User: How can a nanobody grip a site that mixes aromatic rings, acidic side chains and exposed backbone across strands and loops? The target is a Streptomyces DUF3558 domain-containing protein, possibly just one domain of it.

Target: MPDSATVLNEDQVKSALPDPGAMGGLEAVSAYVNTADGHLDCPSVQECKGKWFGSAKYALSGATHYANFEITTYSSAQDARDGMKREAGSNPALSKPTFGNESRAYTMSGGGLQGEYVTMRVGTVVATTFVEGGASEPMLTQGARMFAERITQIEAGHKATATLPQY

Starting nanobody: DVQLQASGGGSVQAGGSLRLSCVASQNVLGLFIVGWYRQVPGSQRERVALIRGAKIIYAGSVEGRFTISRDNAKNSIYLQMNNLKPEDSAVYYCRADVNGPYWGQGTQVTVSS

Structure prediction before any mutation:
Amino acid sequence: MPDSATVLNEDQVKSALPDPGAMGGLEAVSAYVNTADGHLDCPSVQECKGKWFGSAKYALSGATHYANFEITTYSSAQDARDGMKREAGSNPALSKPTFGNESRAYTMSGGGLQGEYVTMRVGTVVATTFVEGGASEPMLTQGARMFAERITQIEAGHKATATLPQY
Amino acid sequence: DVQLQASGGGSVQAGGSLRLSCVASQNVLGLFIVGWYRQVPGSQRERVALIRGAKIIYAGSVEGRFTISRDNAKNSIYLQMNNLKPEDSAVYYCRADVNGPYWGQGTQVTVSS
Repeated sequence: MPDSATVLNEDQVKSALPDPGAMGGLEAVSAYVNTADGHLDCPSVQECKGKWFGSAKYALSGATHYANFEITTYSSAQDARDGMKREAGSNPALSKPTFGNESRAYTMSGGGLQGEYVTMRVGTVVATTFVEGGASEPMLTQGARMFAERITQIEAGHKATATLPQY
Repeated sequence: DVQLQASGGGSVQAGGSLRLSCVASQNVLGLFIVGWYRQVPGSQRERVALIRGAKIIYAGSVEGRFTISRDNAKNSIYLQMNNLKPEDSAVYYCRADVNGPYWGQGTQVTVSS
């Protein structure tokens, strides 16, 4: 996969985040985009280097499970590489395909939750797909693939049209 | 919209403890990001602790002393503050994100020498 140098603006982050149409008609329980400062795991805003942070969260299976999509934009692919390392940390690995230019799959527990995560870099952005509240394997893999495709479309100057598989 | 109501502030001597509470008007598990910020007069609000998914992030100055948690049954977010120092004196605000950031009203924490 070619490494994109395209830097995303606020509106492109909004478009990259999966909408209800991409999620098979599911209703978002939360979604927003804001400046990245204050949302990232780093000592200071200057050291974070993130520009925009976006998120969307969808309730699954009668609101007992949740699928989450997070994106952070950076000014360069190198800053995104550094950001991906911070996001993924040293959590226990899961065996999953690679998404985007590079990705890590892992589990994490904290704040009264347990979840399965895929954190990936797609050019100048770091994107995380995660599921919480139980086993949702098709959602984790299908969600990560769809999210990577949407970001790739946006970075190539296209509309984000990728969706989850229909049944 | 989310309504957040913070409480539990007060005065305590250095080395003491306080527990802040923030009650949300909707299920805290459904909130994306929840956290605590603090502000001293003349400064910007600074992040103290944040829960994002299962990730917990602390300011370096409070790590090991403060613990953020949430309780879905009570729609509440907590900040347990131990070994308090005078420099922890501030107005503390809870924050939650849904379709944008929402803030509680502040609760004053005052730590005396």

Advisor: It needs to cover nonpolar surface while giving buried polar groups a partner. Each step is compared with the template, the best design so far. All structures and effects here come from computation, not experiment. Numbering is sequential along each chain, without an antibody scheme.

User: What does F32M/A54G/K55Y/P101G do?

Advisor: Binder F32 rests on target Y32, F53, S55 and E70, and binder A54 on target M108–G110 and L113, with a backbone bond to Y117. Binder K55 engages target D41, E87 and M108, while P101 grazes target N34. The combination is predicted to be severely damaging. No reliable placement emerges, and no single substitution can be blamed.

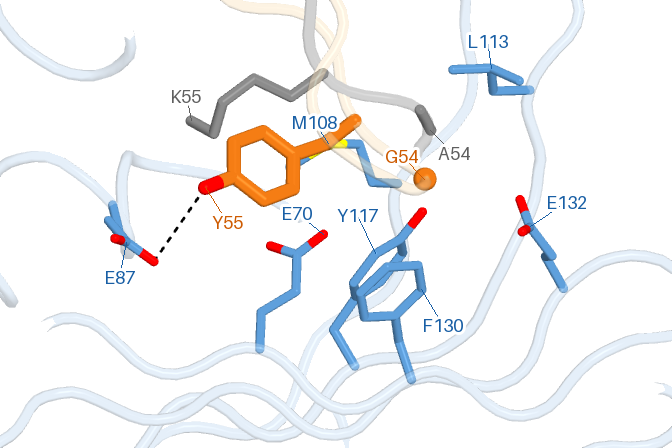
A54G/K55Y near target E87, M108 and L113, with old side chains gray, new ones orange and target residues blue. The close-ups each come from a single predicted structure, whose polar contacts are dashed; some don't hold up in repeat predictions, and the text doesn't count them.

User: And F32Y/I33S/K55V/V98M?

Advisor: Besides F32 and K55, this replaces I33, which touches target H39 and F53, and V98, which meets target S30 and A31. Predicted affinity falls sharply. The complex is too uncertain to show why.

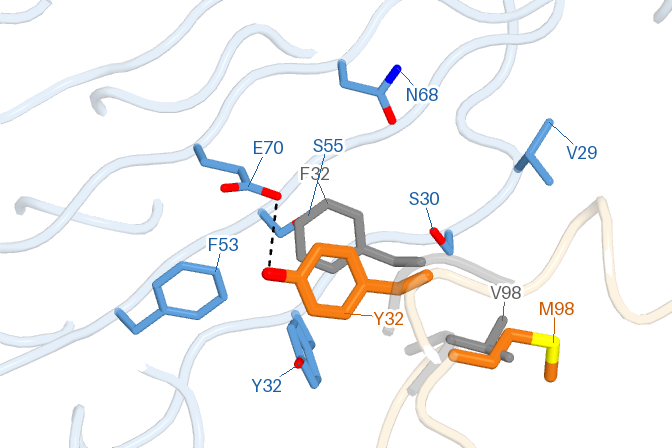
F32Y/V98M near target S30, Y32 and F53.

User: What about I57L?

Advisor: Binder I57, in CDR2, lies against target D41. The substitution is predicted to be advantageous and enters the template. Leucine reaches target H39 and L40 as well, so branching farther from the backbone probably suits this loop. Elsewhere, binder F32 trades target S55 and E70 for S30, and binder N99 gains a hydrogen bond to the target A31 backbone.

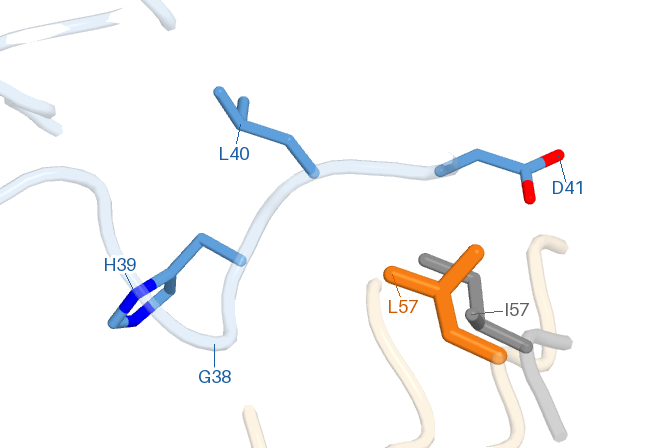
I57L beside target G38–D41.

User: How does K55H fare?

Advisor: In this template, K55 touches target M108 and holds E87 by a salt bridge and a hydrogen bond to its backbone. The change is expected to hurt badly. Histidine keeps only M108, probably because it is shorter and mostly uncharged.

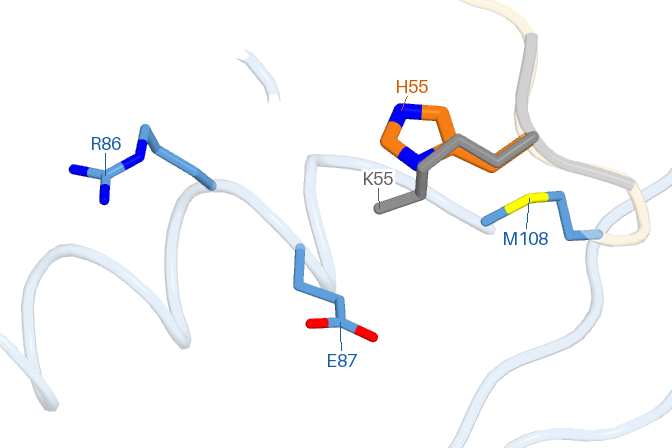
K55H near target E87 and M108.

User: And R52G?

Advisor: Binder R52 forms salt bridges with target E70 and E87, bonds to the H39 backbone and leans on F53. The substitution is predicted to be very harmful. Glycine merely brushes target L40. Other binder residues close in on L40, but apparently cannot replace a positive charge between two acids.

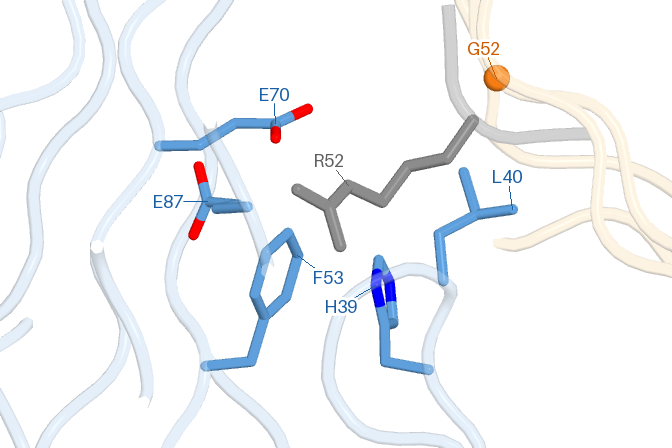
R52G among target H39, F53, E70 and E87.

User: What happens with L57M?

Advisor: Binder L57 spans target H39, L40 and D41. Predicted affinity falls steeply. Methionine retains only D41, suggesting that leucine's shape matters beyond its being nonpolar.

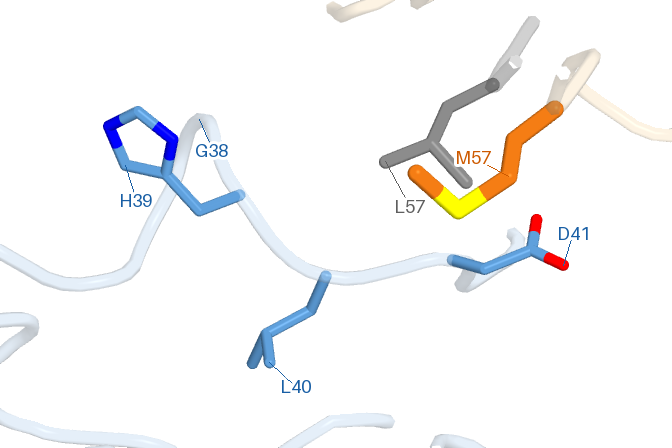
L57M beside target G38–D41.

User: And L50Y/L57F/G100S/P101H?

Advisor: Binder L57 covers that same loop, while L50, G100 and P101 skim target G38, Y32 and N34, respectively. This design is far inferior by the score. Binder H101 hydrogen-bonds to target N34, but F57 keeps only target D41, Y50 makes glancing contact and S100 has no stable partner. Reduced loop coverage may contribute, though the step cannot isolate it.

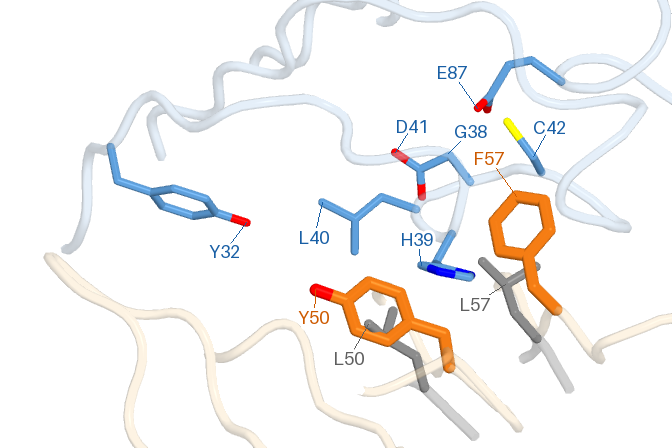
L57F/L50Y around target G38–D41.

User: What comes of I33T/R52Q/G53D/L57K?

Advisor: Binder I33, R52 and L57 all meet target H39, R52 also pairs with the acids, and G53 lies lightly against target G110, L113 and E132. The set is predicted to be highly damaging. The nanobody shifts, its T33 loses steady contact and its K57 leaves the loop. Binder Q52 offers target E70 only a hydrogen bond, and binder D53 pairs with target K57 but approaches negatively charged E132. Poorer charge matching is one plausible cause.

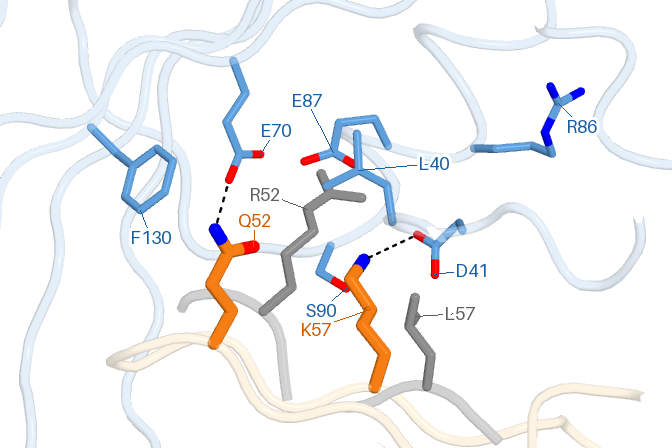
R52Q/L57K near target D41, E70 and E87.

User: What about N99L?

Advisor: Binder N99, in CDR3, hydrogen-bonds to the target A31 backbone. Leucine is expected to hurt greatly. No dependable binding arrangement results, so a preference for polarity here is only a guess.

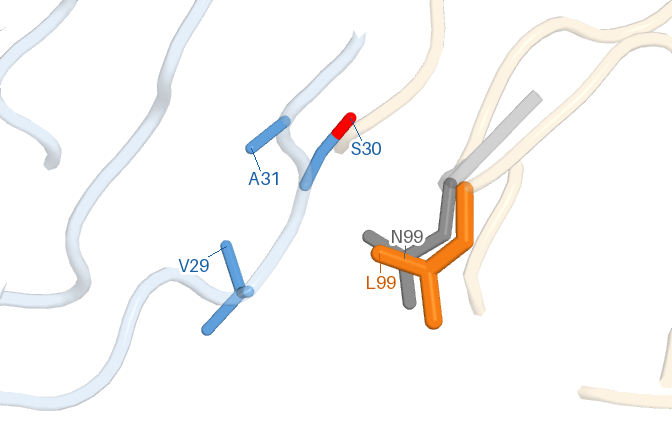
N99L beside target V29–A31.

User: And F32M alone?

Advisor: Binder F32 now lies over target V29 and S30. The substitution is predicted to be strongly harmful. Methionine gives up both and just reaches target K57. A flat ring probably covers this strand better than a flexible chain.

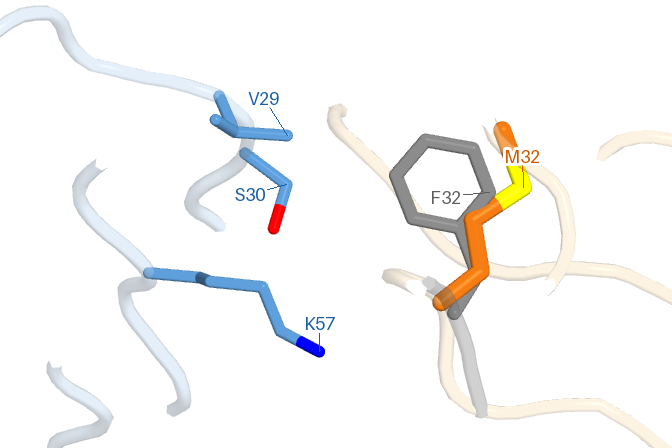
F32M near target V29, S30 and K57.

User: How does L50W compare?

Advisor: Binder L50 has only faint contact with target G38. Predicted affinity falls. Tryptophan bonds to the G38 backbone and presses on target H39, but binder R47 and R52 lose contacts. The larger ring seems to gain at its neighbors' expense.

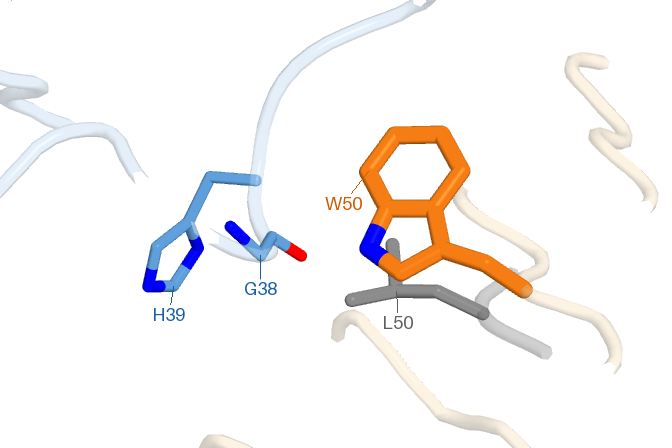
L50W beside target G38 and H39.

User: What does I33D do?

Advisor: Binder I33, in CDR1, sits against target H39 and F53. The substitution is predicted to be helpful and joins I57L in the template. Aspartate hydrogen-bonds to target Y32, while binder L50 picks up target H39 and binder D97 bonds to target N34. These gains presumably outweigh the like charge of nearby target E70 and the loss of binder N99's hydrogen bond.

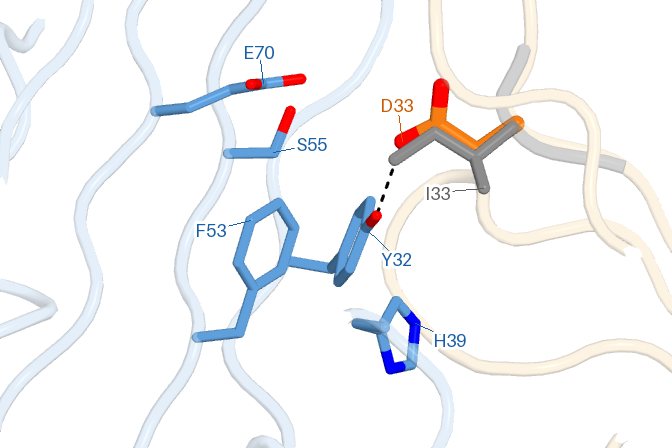
I33D among target Y32, H39, F53 and E70.

User: And V98K?

Advisor: Binder V98 hydrogen-bonds through its backbone to target S30 and A31. Lysine is predicted to be tolerated, with no clear gain, so the template keeps valine. The A31 bond persists, probably because backbone pairing depends little on the side chain.

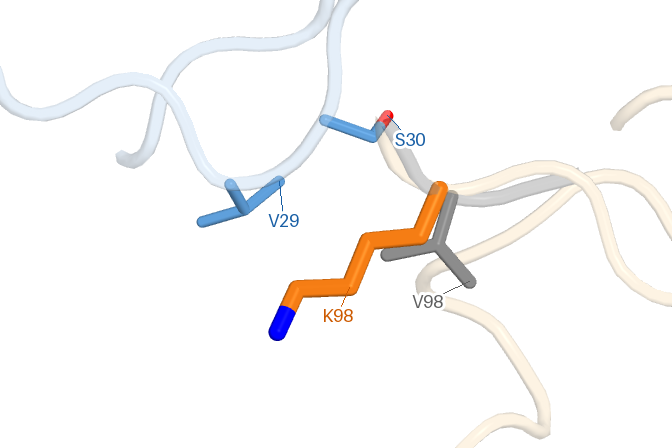
V98K beside target V29 and S30.

User: What about F32Y/G53S/K55R/N99D?

Advisor: Binder F32 touches target S30, and K55 holds target E87 and M108. Binder G53 grazes target G110, L113 and E132, as N99 does target A31 and Y32. Predicted affinity rises, and all four enter the template. Binder Y32 covers target V29 and S30, S53 meets target F130, and D99 stays peripheral. Binder R55 keeps lysine's contacts, lies along target E87 and adds a hydrogen bond to Y106. Arginine's broader charged tip may help, but the credit cannot be divided.

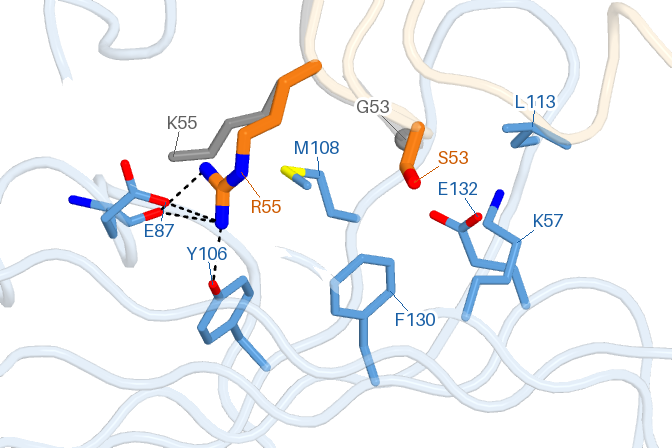
K55R/G53S near target E87, Y106, M108 and F130.

User: How does S53F fare?

Advisor: Binder S53 nestles against target F130. The variant is markedly inferior by the score. The ring adds contacts with target L113 and E132, yet binder L31, Y32 and R47 lose some of theirs. Its bulk may unseat the rest of the interface.

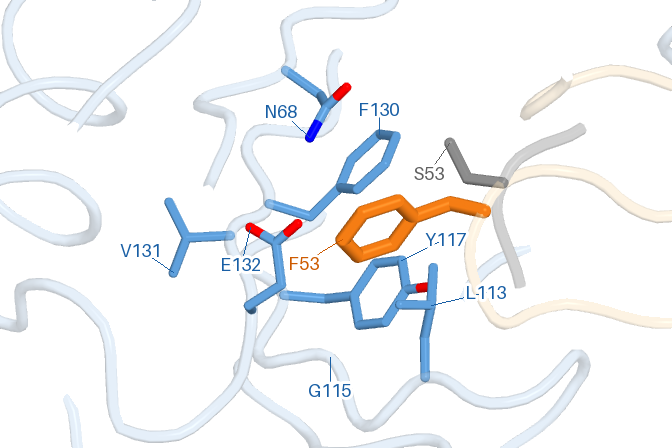
S53F among target L113, F130 and E132.

User: And R55N?

Advisor: Binder R55 engages target E87, Y106 and M108. The substitution is predicted to be severely damaging. The nanobody cannot be placed reliably, but the result, like that for histidine, suggests a need for reach and positive charge.

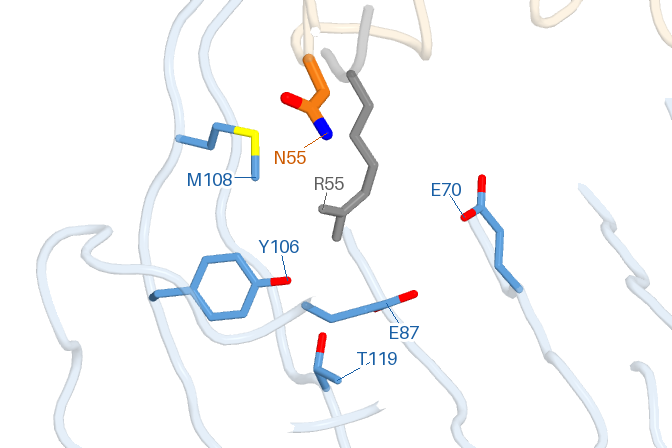
R55N near target E87, Y106 and M108.

User: Which design is best overall?

Advisor: It carries F32Y/I33D/G53S/K55R/I57L/N99D, is far superior to the start by the score, and has a confidently predicted interface.

Final nanobody: DVQLQASGGGSVQAGGSLRLSCVASQNVLGLYDVGWYRQVPGSQRERVALIRSARILYAGSVEGRFTISRDNAKNSIYLQMNNLKPEDSAVYYCRADVDGPYWGQGTQVTVSS

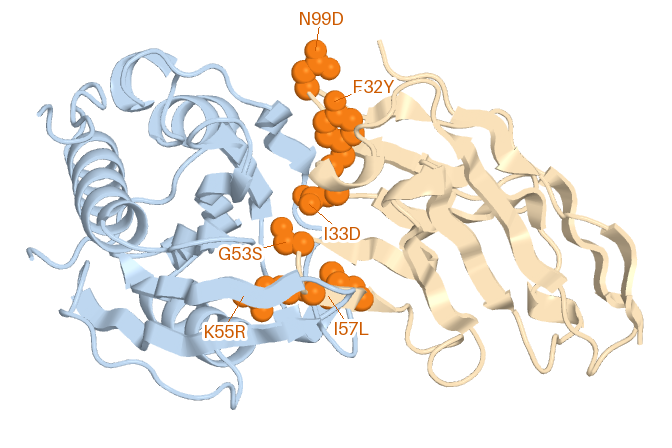
The whole final complex, with the target pale blue, the binder pale orange and side chains changed from the start as orange spheres.

User: What does this target want from a binder?

Advisor: The predictions favor long, positive CDR2 side chains, with binder R52 between target E70 and E87 and binder R55 at target E87 and Y106. Leucine at binder position 57 best fits the target H39–D41 loop, while framework R47 holds the adjacent backbone.

In CDR1, they favor an aromatic ring at 32 over target V29 and S30, and aspartate at 33 to hydrogen-bond with target Y32. In CDR3, position 98 pairs its backbone with target A31 and accepts valine or lysine, while 99 may prefer a small polar residue.

They argue against short or neutral residues at binder 52 and 55, methionine at 32 or 57, and leucine at 99. Large rings at 50 or 53 also look best avoided, since their new contacts come with losses elsewhere.